Mutations in a minibinder against guanylate kinase

The starting design was a 64-residue helical minibinder that lay against guanylate kinase through three of its helices and a loop.

Target sequence: MNKVVILSAPSGAGKTTIVHALLQAGLPLGFSISATSRPAREHETNGVDYYFFTVEDFKEKIAHHEFIEWEEVYDGLFYGTLKTELERVWKSGQAIVFDVDVKGGVNLKKHFSETALSIFIQPPSVKELEKRLRNRKTETEESIKKRIDRARYELGFASQFDVVVVNDNLEEAVNKANNLVKDFLAK

Starting design: SKEQELFDDLVRGLRDEDDLAMESALDRYRDYVPSVTKSELMERLAGYVDDAGILRAYRLFKAQ

This is the structural model for those sequences.
């Protein structure tokens, strides 16, 4: 069965570290090669670093629904994931990893349903996030409140994920995520 | 300048993949330059960070 693993987290939860550790654990997980509208750099190879399209070609693929996801990050600069790239990774015997924001994670889970495992990486608490912000000494009270309000908003999405992993101890969180993914892939 | 220092902090946060630093730097920059649009800042950042950094910056703006 073609499988997907979705990872989302509010900021400050340590998702980047956990994702890196998962990819180095030897599980059959593949990154998709992204598509972009920027020109290839001198040392980049089409189909290896990115799939490089002109802006016009990229827009045409959008109109023909060839992407599972895409964004125009500013005028003329697109990134996306081709539906055919999903097929390529699955044919190689790997599951696809999506590292996306919390709303993106909810949407991808709805799209893939039972073929996806969605994991929400959670900080130990909002209080711990507040402590970290105050310790940086670059934050005003207004800025801290904004960040705490955003974290609370994002934490509200946790129940829409299949599993929550609390990153209190990093090694334990990595082990838990690894076991969850391993068990999912074995099904 | 103060503007440049704040911009440099944002670039550094994005390059270091430090979620809290990049979020703090973005808030401080936008507070100092409230007229800057998402598109303007993203286009400028594209000259200083790699594709992963551009996507991280984009996700910061979407999280607003």
């Amino acid at each position: 069965m073609n499988k997907v693993v979705i990872l989302s987290a509010p900021s400050g939860a340590g998702k980047t570290t956990i994702v890196h550790a998962l990819l180095q654990a030897g599980l059959p997980l593949g990154f998709s090669i992204s598509a972009t509208s920027r020109p290839a750099r001198e040392h980049e190879t089409n189909g290896v670093d990115y799939y490089f399209f002109t802006v016009e070609d990229f827009k045409e693929k959008i109109a023909h629904h060839e992407f599972i996801e895409w964004e125009e990050v500013y005028d003329g600069l697109f990134y996306g994931t081709l539906k055919t790239e999903l097929e390529r990774v699955w044919k190689s015997g790997q599951a696809i990893v999506f590292d996306v924001d919390v709303k993106g994670g909810v949407n991808l889970k709805k799209h893939f349903s039972e073929t996806a495992l969605s994991i929400f990486i959670q900080p130990p608490s909002v209080k711990e996030l507040e402590k970290r912000l105050r310790n940086r000494k670059t934050e005003t009270e207004e800025s801290i409140k904004k960040r705490i309000d955003r974290a609370r908003y994002e934490l509200g999405f946790a129940s829409q994920f299949d599993v929550v992993v609390v990153n209190d101890n990093l090694e334990e969180a990595v082990n838990k995520a690894n076991n969850l993914v391993k068990d999912f892939l074995a099904k | 300048s103060k503007e440049q220092e704040l911009f440099d902090d944002l670039v550094r946060g994005l390059r270091d993949e430090d979620d809290l630093a990049m979020e703090s730097a973005l808030d401080r920059y936008r507070d100092y330059v409230p007229s800057v649009t998402k598109s303007e800042l993203m286009e400028r950042l594209a000259g200083y960070v790699d594709d992963a950094g551009i996507l991280r910056a984009y996700r910061l703006f979407k999280a607003q």

In helix 2, binder L20 nestled among target G12, L129, L133 and R136, while binder E23 paired with target R147 and R150. From the preceding loop, binder D18 formed a salt bridge with target R136. Helix 3 rested on target Y74, and helix 4 reached from the target's R38 and R41 to its E71 and V73. All structures and effects on binding described here come from computation, not experiment.

1. The mutation S24A removed a helix 2 hydroxyl that hydrogen-bonded to target E139. It was predicted to be neutral, so the starting design remained the current lead. Alanine only grazed target E139 and R147, suggesting that the hydrogen bond was worth little.

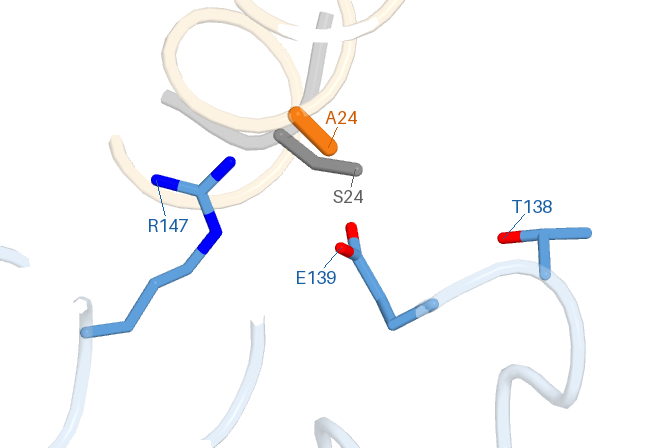
S24A beside target T138, E139 and R147, with the old side chain in gray, the new one in orange and target residues in blue. Here and below, any dashes link polar atoms that lie close in one sampled model; the text follows the consensus of the predictions, so the two can differ.

2. A63Q lengthened a helix 4 residue that had just brushed target R150. No change in affinity was expected, and it was not kept. The glutamine lay against R150 and hydrogen-bonded to it, and binder D19 met target S11, but these contacts brought no evident benefit.

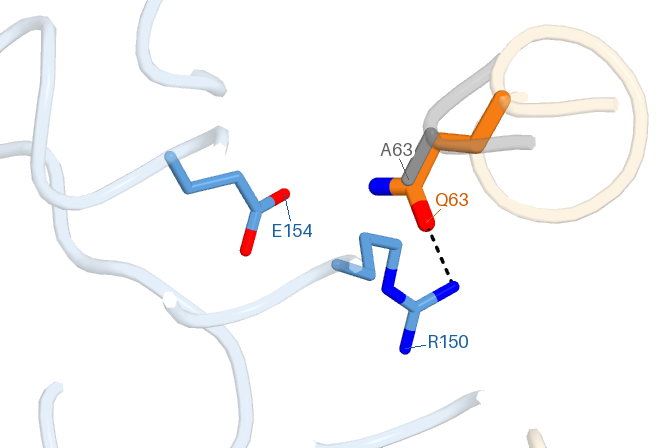
A63Q with target R150 and E154.

3. Y58H replaced a helix 4 tyrosine that hydrogen-bonded to target E71 and leaned on both E71 and V73. The prediction was neutral, leaving the current lead unchanged. Histidine, also a polar aromatic, reproduced those contacts, although binder I54 lost touch with target L77.

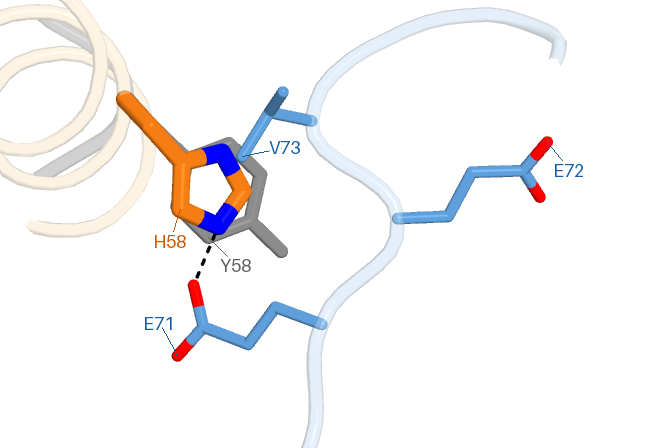
Y58H with target E71, E72 and V73.

4. L20F+E43F put phenylalanines in place of the leucine lodged against target G12, L129, L133 and R136 and the helix 3 glutamate lying on target Y74. The variant was expected to reduce affinity and was dropped. It could not be placed reliably on the target. A rigid ring may crowd the leucine's niche, but either mutation could be responsible.

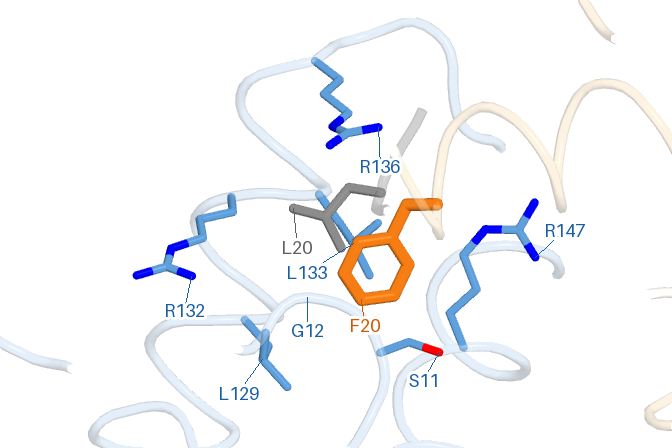
L20F among target G12, L129, L133 and R136.

5. L20A+A21S trimmed the same leucine and added a hydroxyl to its neighbour, which scarcely reached target R136. Predicted to be deleterious, the pair was set aside. The binding geometry was uncertain; loss of the leucine's hydrophobic surface is a plausible cause, though not separable from A21S.

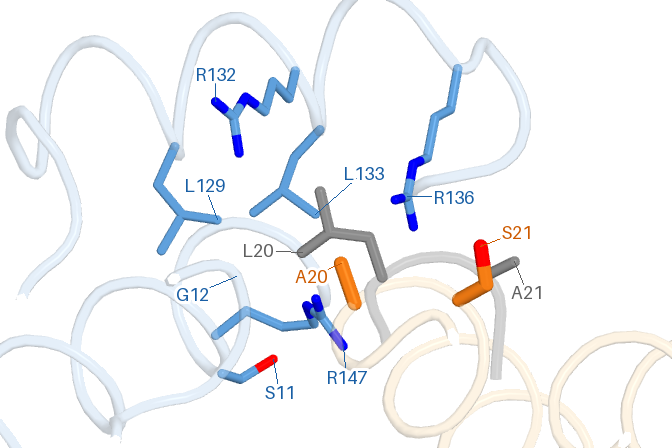
L20A+A21S with target G12, L129, L133 and R136.

6. S39N extended a helix 3 serine that made only glancing contact with target Y74 and D75. It was expected to enhance affinity, and the variant became the current lead. Asparagine packed against Y74 and hydrogen-bonded to both the backbone and side chain of D75. Its amide probably spanned a gap that serine was too short to close.

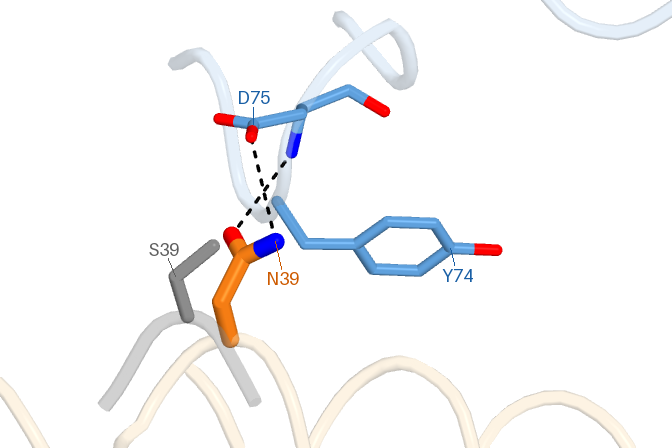
S39N with target Y74 and D75.

7. E43K+L60A reversed the charge of the glutamate on target Y74 and shortened a helix 4 leucine with no persistent target contact. The pair was predicted to be beneficial and was carried forward. Lysine still lay on Y74. Elsewhere, binder D19, E23 and D31 gained contacts with target T16, S11 and K146 respectively, while binder I54 left target L77. A positive charge may suit the neighbourhood of target D75, but neither mutation was tested alone.

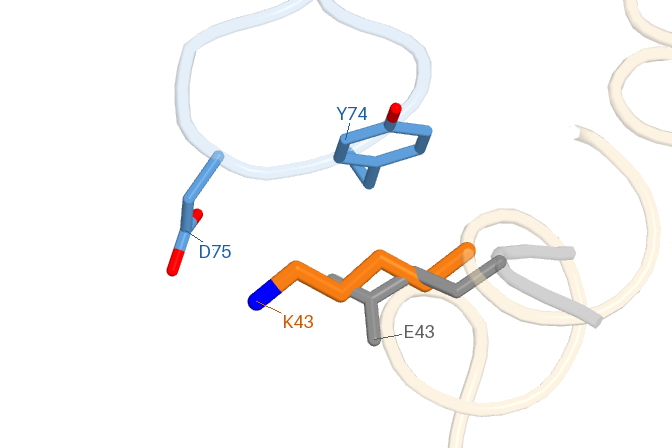
E43K with target Y74 and D75.

8. D18E+Y58Q lengthened the aspartate paired with target R136 and removed the ring resting on target E71 and V73. The variant was expected to reduce affinity sharply and was rejected. No dependable arrangement of the complex emerged, so contacts cannot show whether the longer acid, the missing ring or both mattered.

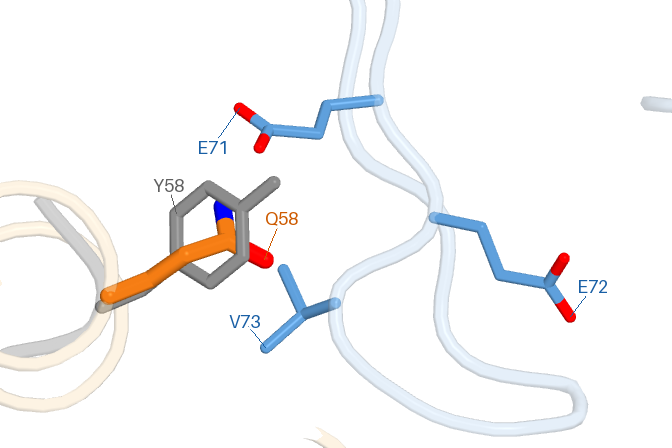
Y58Q with target E71, E72 and V73.

9. Y58H, now alongside S39N+E43K+L60A, again replaced the tyrosine on target E71 and V73. It was predicted to be neutral and was not retained. Histidine preserved the local contacts. Binder K38 gained a hydrogen bond to the target V73 backbone and binder R59 met target E71, perhaps offset by the lost salt bridge between binder D31 and target K146.

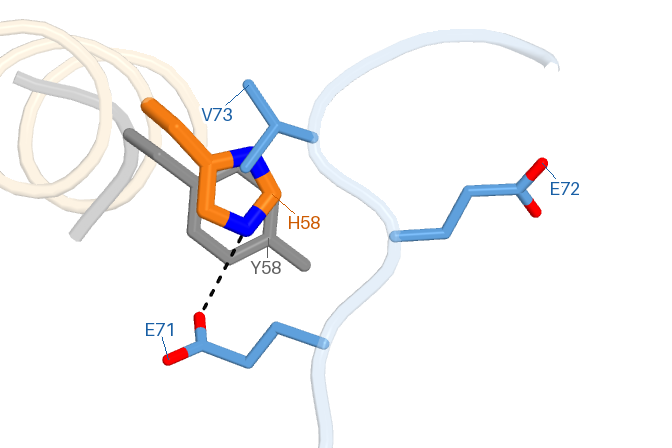
Y58H beside target E71, E72 and V73.

10. Q64D placed an acidic side chain at the binder's last position, which had no stable partner on the target. Predicted affinity was about the same, and the current lead stood. Aspartate formed salt bridges with target K146 and R150, while binder D19 and E23 lost contacts with target T16 and S11. Ion pairs at a mobile chain end may scarcely repay the cost of ordering it.

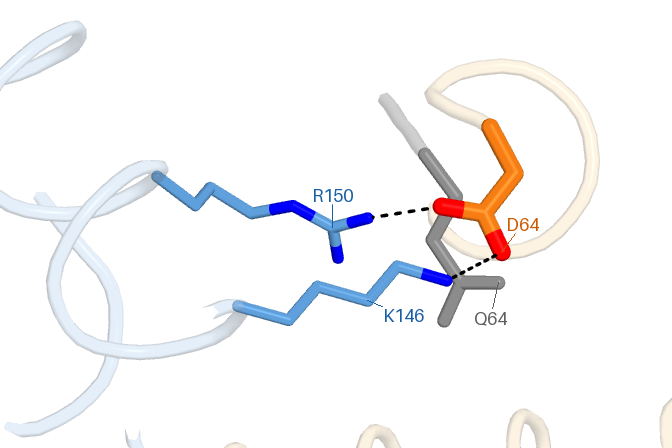
Q64D with target K146 and R150.

11. R28F+D51E changed a helix 2 arginine that skimmed target T138, and a helix 4 aspartate that paired with target R38 and R41 and hydrogen-bonded to target Y50 and Y79. The combination was predicted to be strongly deleterious and was discarded. Phenylalanine settled against target T138, E139 and S143. Glutamate kept both salt bridges but lost the hydrogen bond to Y79, and binder Y58 lost its bond to target E71. The longer acid may have strained this network, or the phenyl ring may have suited its polar surroundings poorly.

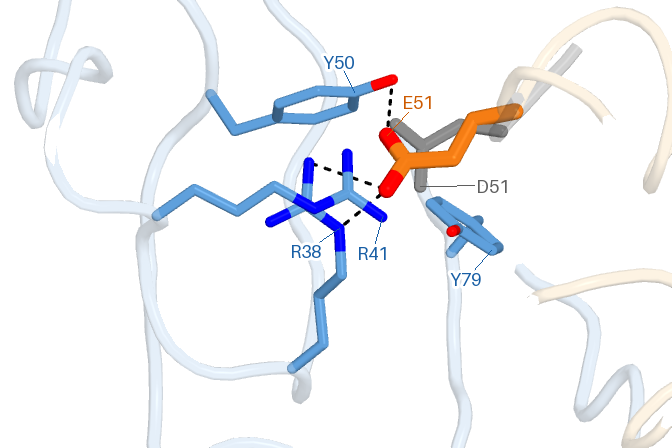
D51E with target R38, R41, Y50 and Y79.

12. D18A+S24R removed the carboxylate bound to target R136 and replaced the serine bonded to target E139. It was expected to reduce affinity greatly and went no further. Alanine made no lasting contact, and binder L20 came away from R136. The new arginine paired with E139 but sat close to target R136 and R147. Removing an acid and adding a base probably both worked against this positively charged patch.

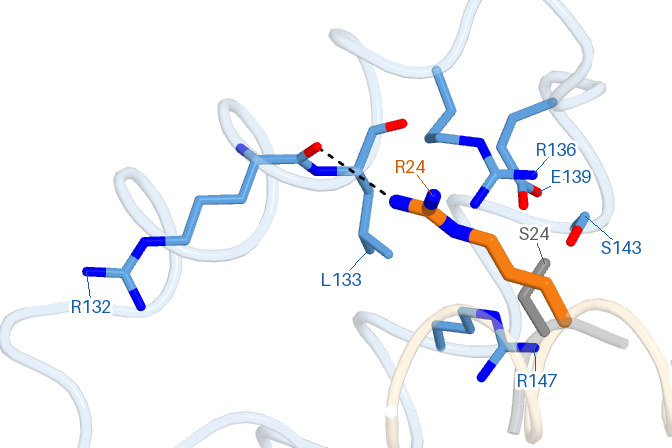
S24R with target R136, E139 and R147.

13. D18W exchanged the same partner of target R136 for a bulky, uncharged indole. This single mutation was predicted to be highly deleterious and was not adopted. The model gave no trustworthy placement, so the cause is inferred: a lost salt bridge, too much bulk or a disturbed loop.

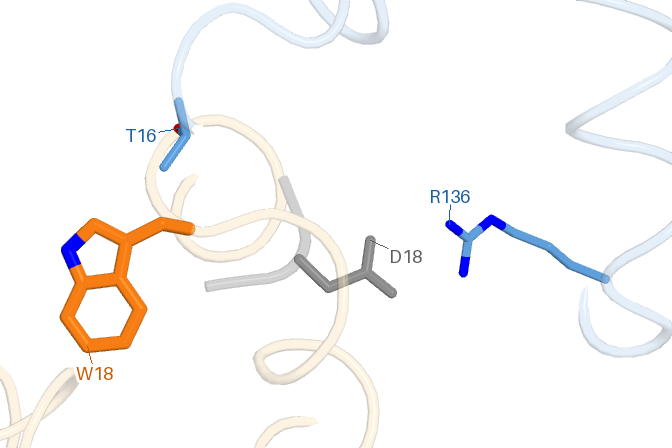
D18W laid onto the earlier design's pose, with target T16 and R136.

14. L20E+K38L put a charge in place of the leucine on target L133 and R136, and removed a helix 3 amine bonded to the target E72 backbone. Expected to reduce affinity, the variant was dropped. Glutamate touched target G12, paired with R136 and made a backbone hydrogen bond with target R147. Binder L38 hardly reached target V73, and binder N39 lost its bond to the target D75 side chain. The new polar contacts apparently did not make up for the losses.

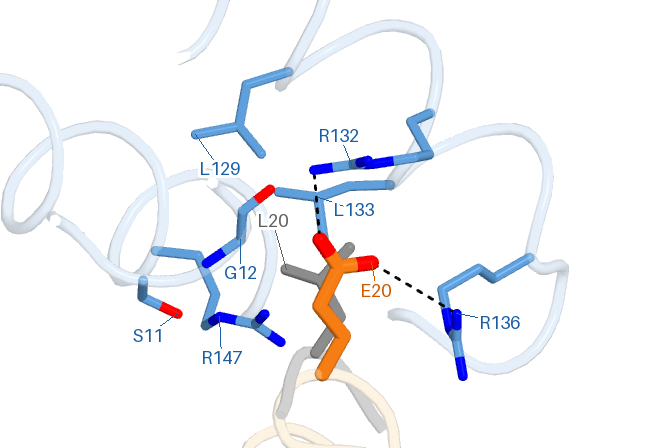
L20E with target G12, L133, R136 and R147.

15. I54L+Y58H altered two residues a turn apart in helix 4, both touching target V73, with the tyrosine also bonded to target E71. The pair was predicted to be beneficial and became part of the current lead. Both positions kept their contacts, while binder E17 gained a hydrogen bond to target H20, binder K38 bonded to the target V73 backbone, and binder R59 met E71. Since Y58H alone had been neutral, the gain probably required I54L, either by itself or by helping the smaller ring settle.

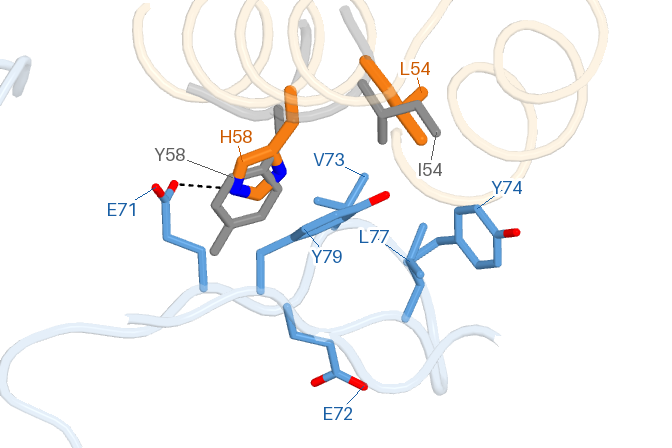
I54L+Y58H with target E71, V73, L77 and Y79.

16. E23D shortened the helix 2 glutamate that hydrogen-bonded to target S11 and paired with target R147. It was predicted to be neutral and was not kept. Aspartate held S11 and formed its salt bridge with target R150 instead, while binder D27 paired with R147. Binder E17, D19 and R28 each lost a contact, so gains and losses may have cancelled.

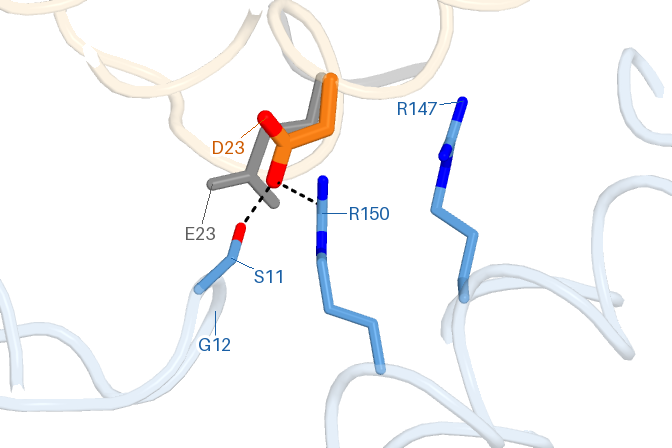
E23D with target S11, R147 and R150.

The best design was variant 15, carrying S39N+E43K+I54L+Y58H+L60A. Its interface was modelled with confidence, and together its mutations were expected to enhance affinity greatly over the start.

Final design: SKEQELFDDLVRGLRDEDDLAMESALDRYRDYVPSVTKNELMKRLAGYVDDAGLLRAHRAFKAQ

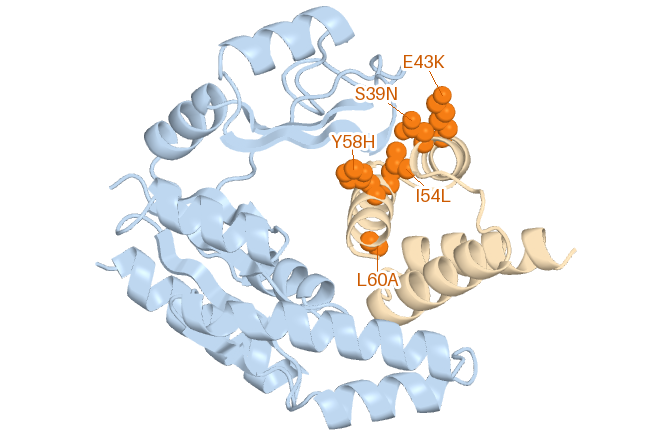
The final complex, with the target in pale blue, the binder in pale orange and side chains that differ from the start as orange spheres.

The predictions favor a binder that meets this target's arginines with acids. Aspartate was preferred at binder position 18, facing target R136, and probably at 51, facing target R38 and R41, whereas position 23 accepted either acid. Leucine appeared to suit binder position 20, although its larger, smaller and charged replacements all came with second mutations.

Along target E71 to D75, the predictions favor asparagine at binder position 39 and a hydrogen-bonding ring at 58. Binder K43 was favored together with A60, and L54 together with H58. Extra polar contacts from the binder's last two residues offered no predicted gain. The changes to avoid are replacing binder D18 and, on the evidence of paired mutations, replacing L20, lengthening D51, removing the ring at 58 or placing a positive charge at 24 beside the target's arginines.